Nanobody variants against a DUF2769 protein

The target is a DUF2769 domain-containing protein from Methanomicrobiales, and the sequence shown may be just one domain of it.

Target sequence: MIPATADVPPDTEENREICRKYCTICPTYKANHLEQHEPDVLFCTRGRSSCPDKKEVRCFCLGCELFLKYHLRLAYYCTKGR

Starting nanobody (VHH) sequence: EVQLLESGGGEVQPGGSLRLSCAASGFTLRDDSVHWYRQAPGKQREWVSTINFFGRLFYASSVKGRFTISRDNAKNTLYLQMSSLRAEDTAVYYCAKVNFDARYFEEFFYWGQGTLVTVKP

Modelled complex:
Amino acid sequence: MIPATADVPPDTEENREICRKYCTICPTYKANHLEQHEPDVLFCTRGRSSCPDKKEVRCFCLGCELFLKYHLRLAYYCTKGR
Amino acid sequence: EVQLLESGGGEVQPGGSLRLSCAASGFTLRDDSVHWYRQAPGKQREWVSTINFFGRLFYASSVKGRFTISRDNAKNTLYLQMSSLRAEDTAVYYCAKVNFDARYFEEFFYWGQGTLVTVKP
Repeated sequence: MIPATADVPPDTEENREICRKYCTICPTYKANHLEQHEPDVLFCTRGRSSCPDKKEVRCFCLGCELFLKYHLRLAYYCTKGR
Repeated sequence: EVQLLESGGGEVQPGGSLRLSCAASGFTLRDDSVHWYRQAPGKQREWVSTINFFGRLFYASSVKGRFTISRDNAKNTLYLQMSSLRAEDTAVYYCAKVNFDARYFEEFFYWGQGTLVTVKP
């Protein structure tokens, strides 16, 4: 079991809903239909989507309040994981 | 081409106020996530405030209640109104625009040149 680090957002319903606002307009999320796979949001905490053959378009997480608050250092968590 | 030019820095007494400006060109502020960061001597650059592309406002806990971020979309200019300034607010202040094509932290932002704010004892 990999312990959670202090530098990731906690997996809470509040944080999932914050993330969902950005995902629904995110070009990468929409292009890959990531709502149909697990995890379906909060990839920075939960790991990459199980969607096969994902395409990267643009990453809207870079404007996300969770990125700022938790000092996240990667883009494309949904496709590449942590 | 993306350009960001900060101005409005200077020296101020504790408890004083300053208004920083960031003139933007090459993109539309209203449609983007734009930020203020600061860097004190010998320290890492730290996040201060954001208006995101939804128009929502966010502040670091150290400045909440004292700083106000805003923008004038007609002038394509970002502002930071600073009040109740303290010695620990002394830093070079940068505005930043998200680079939505970035993959790595080092590429996440386009940066301005910075404007120095000094809060004198």

The site on the target combines helical residues, including K21, Y22, I25, F60, L62, G63, E65, F67 and L68, with loop residues such as E56, R58, C59 and R73 to Y76. Numbering is sequential along each chain and follows no antibody scheme. All structures and binding effects here are computed, and none is measured. Each mutant makes its replacements in the nanobody, starting from the best design so far, and is compared with that design.

True or false: relative to the starting design, T50S with V98T would favor binding.

Prediction: True, and both replacements are carried forward. In CDR3, threonine 98 keeps valine's contact with target L62 and adds a hydrogen bond to its backbone. In CDR2, the smaller serine 50 only grazes target L68. Nanobody F100 also settles against target L62 and G63, while nanobody R103 loses a backbone hydrogen bond to target A75. Threonine's hydroxyl may help, but neither replacement is tested alone.

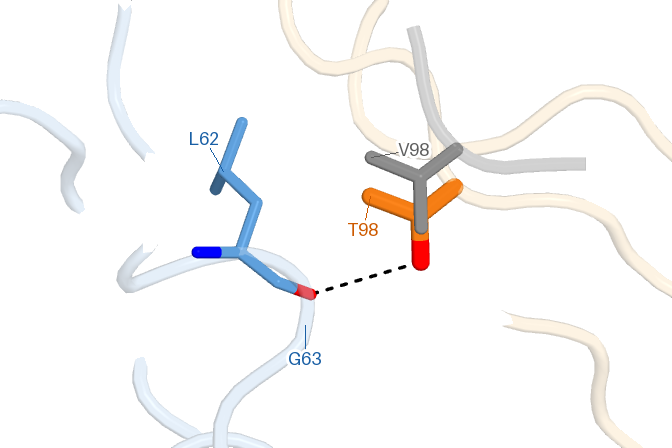
V98T near target L62 and G63, with the old side chain gray, the new one orange and target residues blue. In every panel, a dashed line is a polar contact in that particular model; the description keeps to bonds found in a majority of the models.

S50H with R103Q: keep or toss, binding-wise?

Prediction: Toss; binding worsens greatly. Glutamine 103 stays against target Y76 and gains a backbone hydrogen bond to A75, but loses arginine's salt bridge to target E56. Histidine 50 presses on target L68, while nanobody H35 loses its contact there. The missing charge, crowding around L68, or both could be responsible.

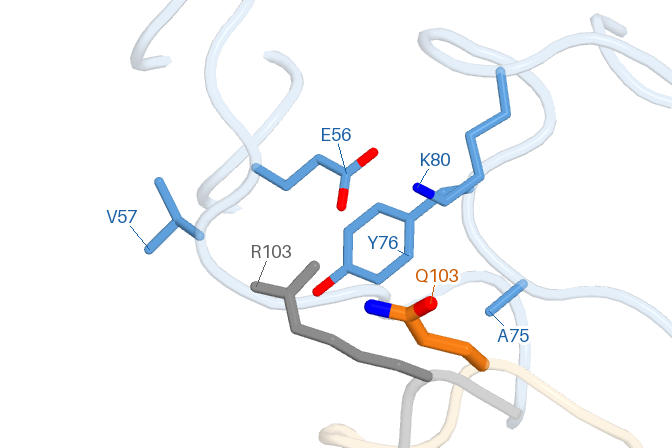
R103Q with target E56, A75, Y76 and K80.

Is the F100W, F105P mutant a poorer binder than the best design so far?

Prediction: No, it is about equivalent, and it is not adopted. Tryptophan 100 keeps target F60, L62 and G63 and reaches R58, but lacks the backbone hydrogen bond to target C59. Proline 105 hardly reaches target R73, where phenylalanine rests. These changes may offset one another or each matter little.

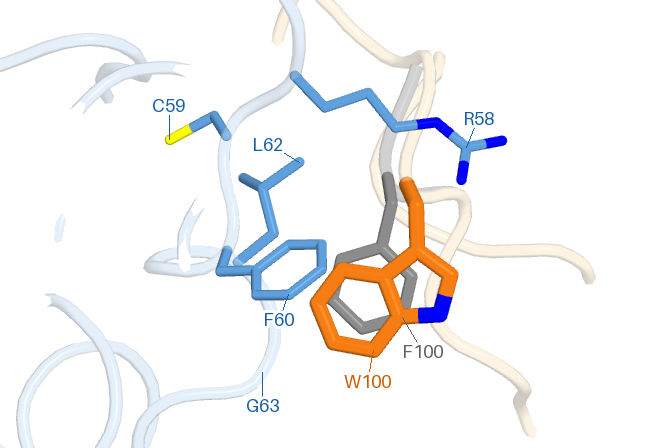
F100W with target R58, C59, F60, L62 and G63.

What's the binding verdict on S50T with F53L?

Prediction: Indifferent, with no real change, so neither is retained. Leucine 53 touches target Y22 but gives up I25 and F60. Threonine 50 restores contact with target L68, and nanobody S33 and N52 gain hydrogen bonds to the target's G63 backbone and E65, respectively. Those gains may compensate for the missing ring.

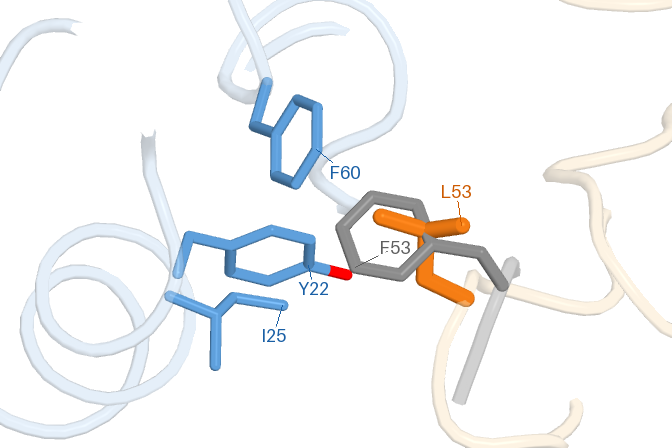
F53L with target Y22, I25 and F60.

Which direction does binding move with F105P and F109M?

Prediction: Upward, and this becomes the best design so far. Proline 105 only brushes target R73, and methionine 109 only brushes target L68, where the phenylalanines sit more snugly. Nanobody F58 gains target K69, while nanobody F100 loses target L62. These mostly lighter contacts do not explain the improvement.

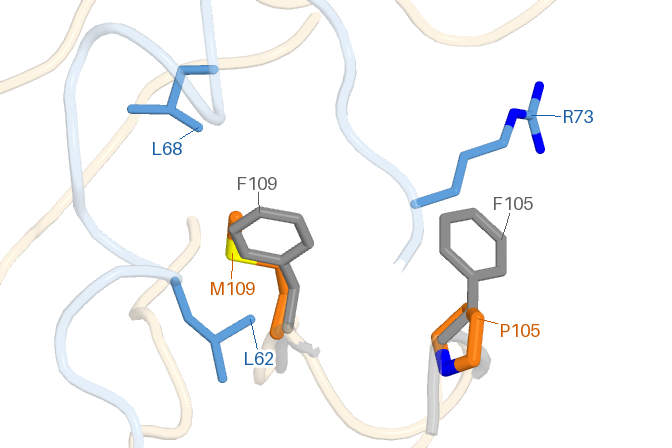
F105P and F109M with target L62, L68 and R73.

True or false: F58R with R103K would favor binding to the target.

Prediction: False; it would strongly disfavor binding, and is dropped. Arginine 58 forms a salt bridge with target E65 but leaves K69. Lysine 103 holds no lasting contact, giving up both target E56 and Y76. Positive charge alone therefore seems insufficient at 103, where arginine's longer reach and flat end group may fit better, though F58R could share the blame.

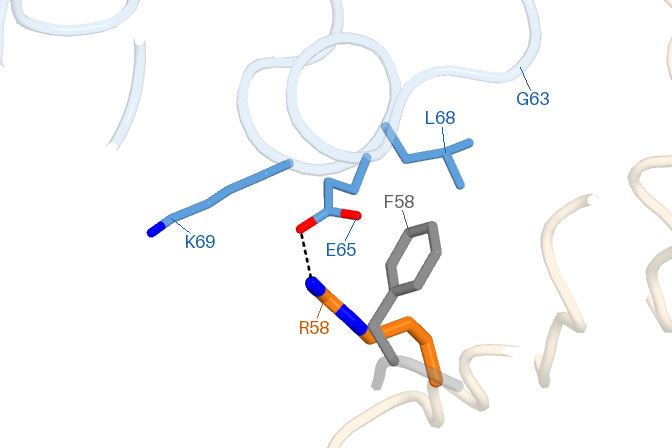
F58R with target G63, E65, L68 and K69.

F58I with P105F: keep or toss?

Prediction: Either; binding is essentially unaffected, so the best design so far stands. Isoleucine 58 stays against target E65 but loses K69, while the restored phenylalanine 105 lies against target I2 and R73. A small loss at one position may balance a small gain at the other.

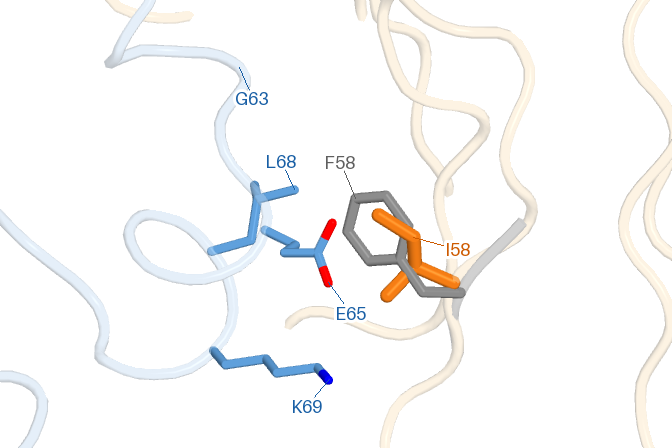
F58I with target G63, E65, L68 and K69.

Is the D101E, R103W mutant a poorer binder?

Prediction: Yes, a poorer binder, and it is set aside. Glutamate 101 preserves the salt bridge to target R58. Tryptophan 103 lies against target E56, Y76 and K80, removing a like-charge pairing with K80 but also the salt bridge to E56. Nanobody F100 gains target L62 yet loses its backbone hydrogen bond to C59. Added bulk apparently fails to make up for the lost polar interactions.

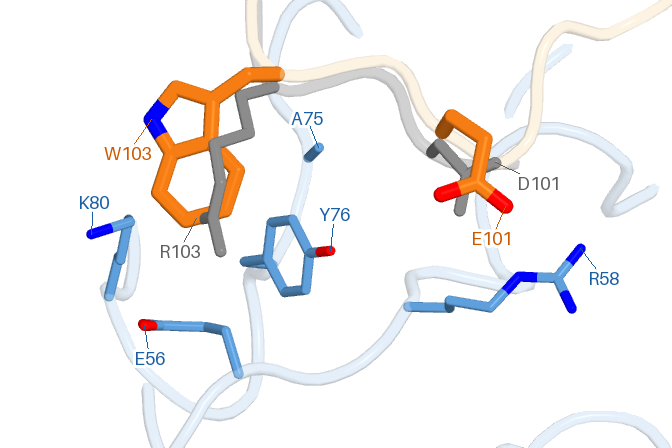
R103W and D101E with target E56, R58, Y76 and K80.

What's the binding verdict on F54L with D101E?

Prediction: Unfavorable, with weaker binding, so neither is kept. Leucine 54 retains target Y22 and I25 but not K21. Glutamate 101 again pairs with target R58, and among other shifts, nanobody F100 again loses its bond to target C59. That repetition hints that the longer acid disturbs CDR3, although losing the ring at 54 may also cost something.

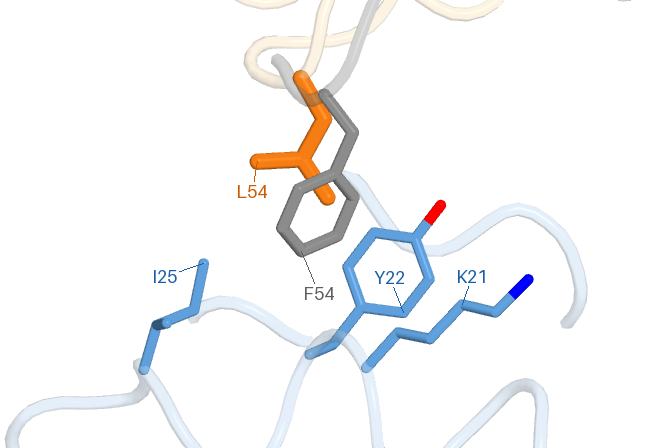
F54L with target K21, Y22 and I25.

Which direction does binding move with T98V and F108W?

Prediction: Sharply downward, and the mutant is discarded. Beforehand, threonine 98 touches target L62 and G63, and phenylalanine 108 nests among target L62, F67, R73, L74 and A75. The mutant cannot be placed reliably on the target, so its contacts are unknown. Tryptophan may be too large for that pocket, and the lost hydroxyl at 98 may matter too.

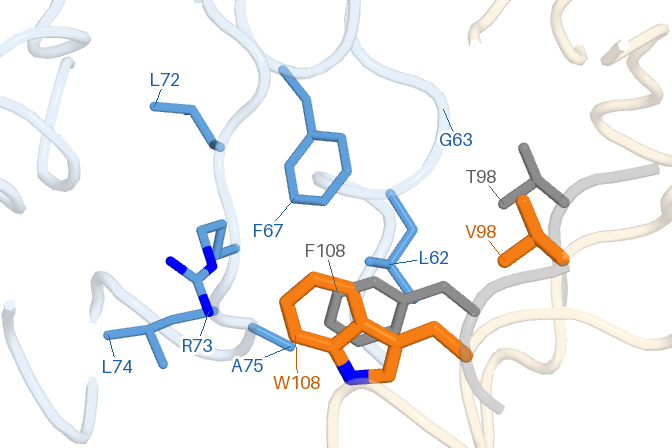
F108W and T98V with target L62, G63, F67, R73, L74 and A75.

True or false: relative to the best design so far, N52D with P105F would favor binding.

Prediction: True, and both are carried forward. Aspartate 52 keeps asparagine's hydrogen bond to target Y22 and fits more closely against that residue. Phenylalanine 105 regains firm contact with target R73. A carboxylate is a good acceptor for a tyrosine hydroxyl, which could explain the gain, but the returning ring may contribute.

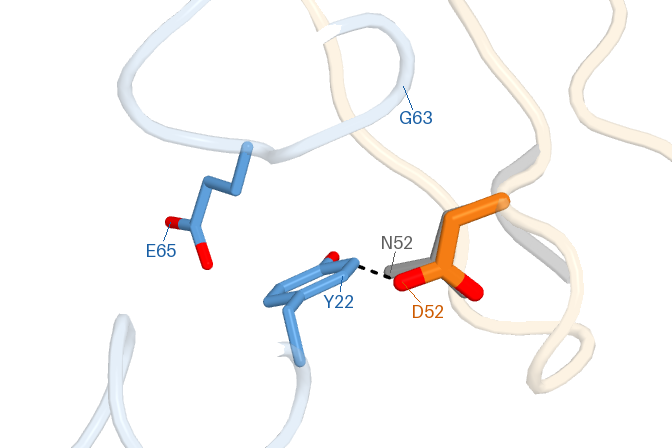
N52D with target Y22, G63 and E65.

F58L with F100W: keep or toss, for binding?

Prediction: Either; binding stays about the same, and the pair is not taken up. Leucine 58 maintains contact with target E65. Tryptophan 100 again trades the backbone bond to target C59 for contact with R58, and nanobody F53 loses target Y22. Both replaced positions seem to tolerate another sizeable hydrophobic side chain.

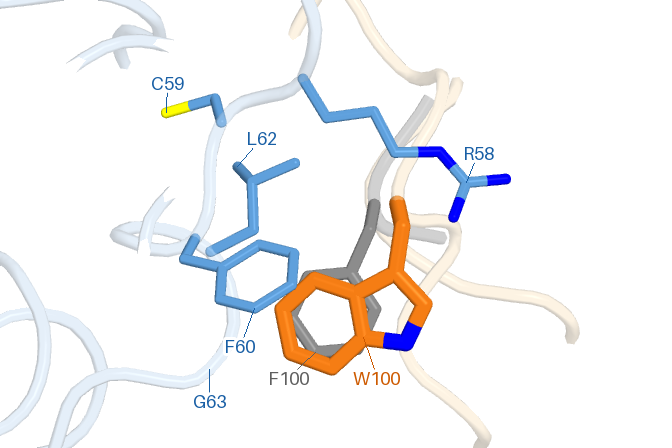
F100W with target R58, C59, F60, L62 and G63.

Is the F54V, T98V mutant a poorer binder than the best design so far?

Prediction: Yes, a far poorer one, and it is rejected. Valine 54 reaches only target Y22, losing K21 and I25. Valine 98 still touches target L62 but has no hydroxyl. Nanobody S33 and F53 gain contacts with target G63. Together with the F54L mutant, this suggests that position 54 needs a large side chain, though T98V may add to the damage.

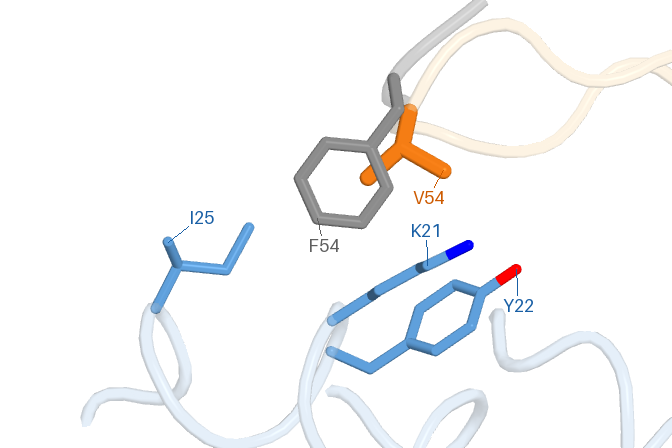
F54V with target K21, Y22 and I25.

What's the binding verdict on R56D with F108R?

Prediction: Unfavorable, with much weaker binding, so both are dropped. Position 56 swaps a salt bridge with target E65 for one with target K21. Arginine 108 retains only L62 of the target pocket, and CDR3 also loses its links to target C59, E56 and Y76. A positive charge probably suits this largely nonpolar pocket poorly, especially beside target R73, though its effect is not separated from that of R56D.

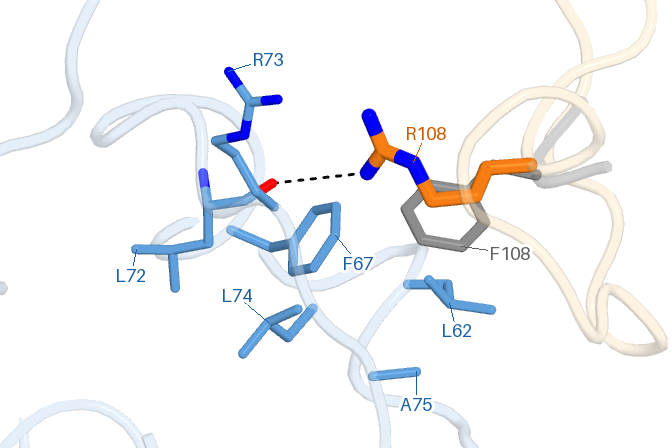
F108R with target L62, F67, R73, L74 and A75.

Which direction does binding move with D52Y and F53I?

Prediction: Steeply downward, and the best design so far stays. Tyrosine 52 gives up the hydrogen bond to target Y22 and lies instead along target G63, C64, E65 and L68, while nanobody H35 loses L68. Isoleucine 53 keeps target I25 and F60 but also leaves Y22. Releasing Y22 from both positions plausibly outweighs the new contacts.

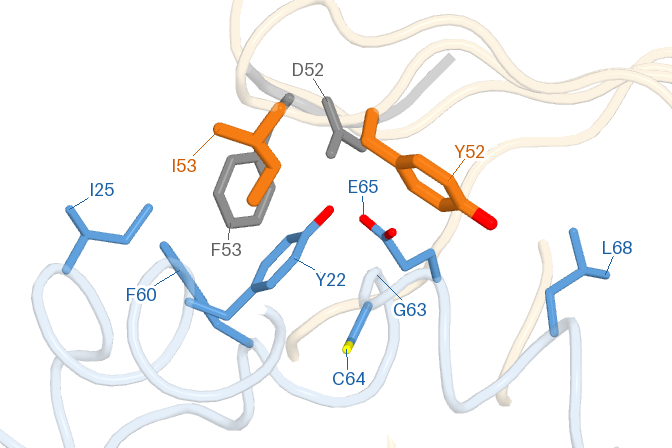
D52Y and F53I with target Y22, I25, F60, G63, E65 and L68.

True or false: F58R with F105E would favor binding.

Prediction: False; it would disfavor binding, and is not retained. Arginine 58 and glutamate 105 form salt bridges with target E65 and R73, respectively, in place of aromatic contacts. However, nanobody D52 now sits near the like-charged target E65, and nanobody F53 loses target Y22. The new charge pairs may not repay those changes and the cost of shedding water.

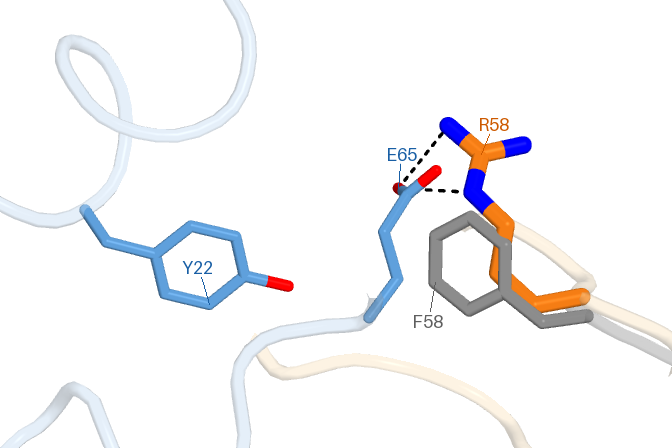
F58R with target Y22 and E65.

The best design overall is the N52D, P105F mutant, which differs from the start by T50S, N52D, V98T and F109M. It is predicted to bind far better than the start, with moderate confidence in the modelled interface.

Final sequence: EVQLLESGGGEVQPGGSLRLSCAASGFTLRDDSVHWYRQAPGKQREWVSSIDFFGRLFYASSVKGRFTISRDNAKNTLYLQMSSLRAEDTAVYYCAKTNFDARYFEEFMYWGQGTLVTVKP

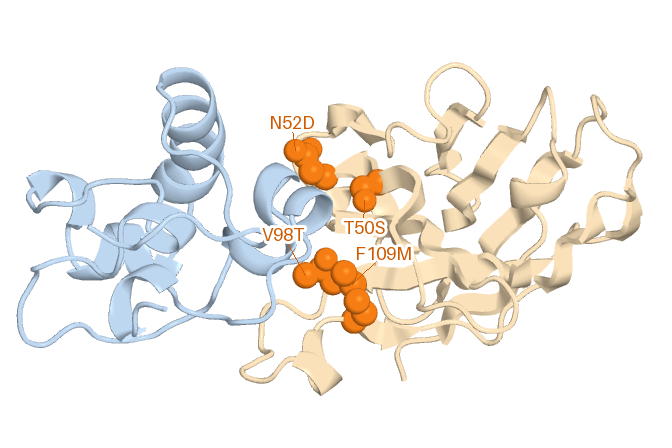
The whole final complex, with the target pale blue, the nanobody pale orange and side chains that differ from the start as orange spheres.

What does this target want from a binder? Because the replacements come in pairs, preferences at single positions are inferences. In CDR2, the predictions favor a small hydrogen-bond acceptor such as D52 facing target Y22, with F53 and F54 covering the target surface around Y22 and I25. Nanobody H35 and W47 rest on target L68, and nanobody R56 pairs with target E65. In CDR3, they favor T98 beside target L62, an aromatic residue at 100 against target F60, and F108 in the target pocket around L62, F67 and L74. They also favor D101 paired with target R58, and R103 spanning target E56 and Y76.

The predictions leave room for serine or threonine at nanobody position 50, leucine at 53, leucine or isoleucine at 58, proline at 105 and methionine at 109. They argue against shrinking F54, replacing R103, lengthening D101, returning to valine at 98, placing bulky rings at 50 or 52, and making 108 larger or charged. Charged residues at 58 and 105 also appear only in mutants predicted to bind more weakly, even though they form salt bridges.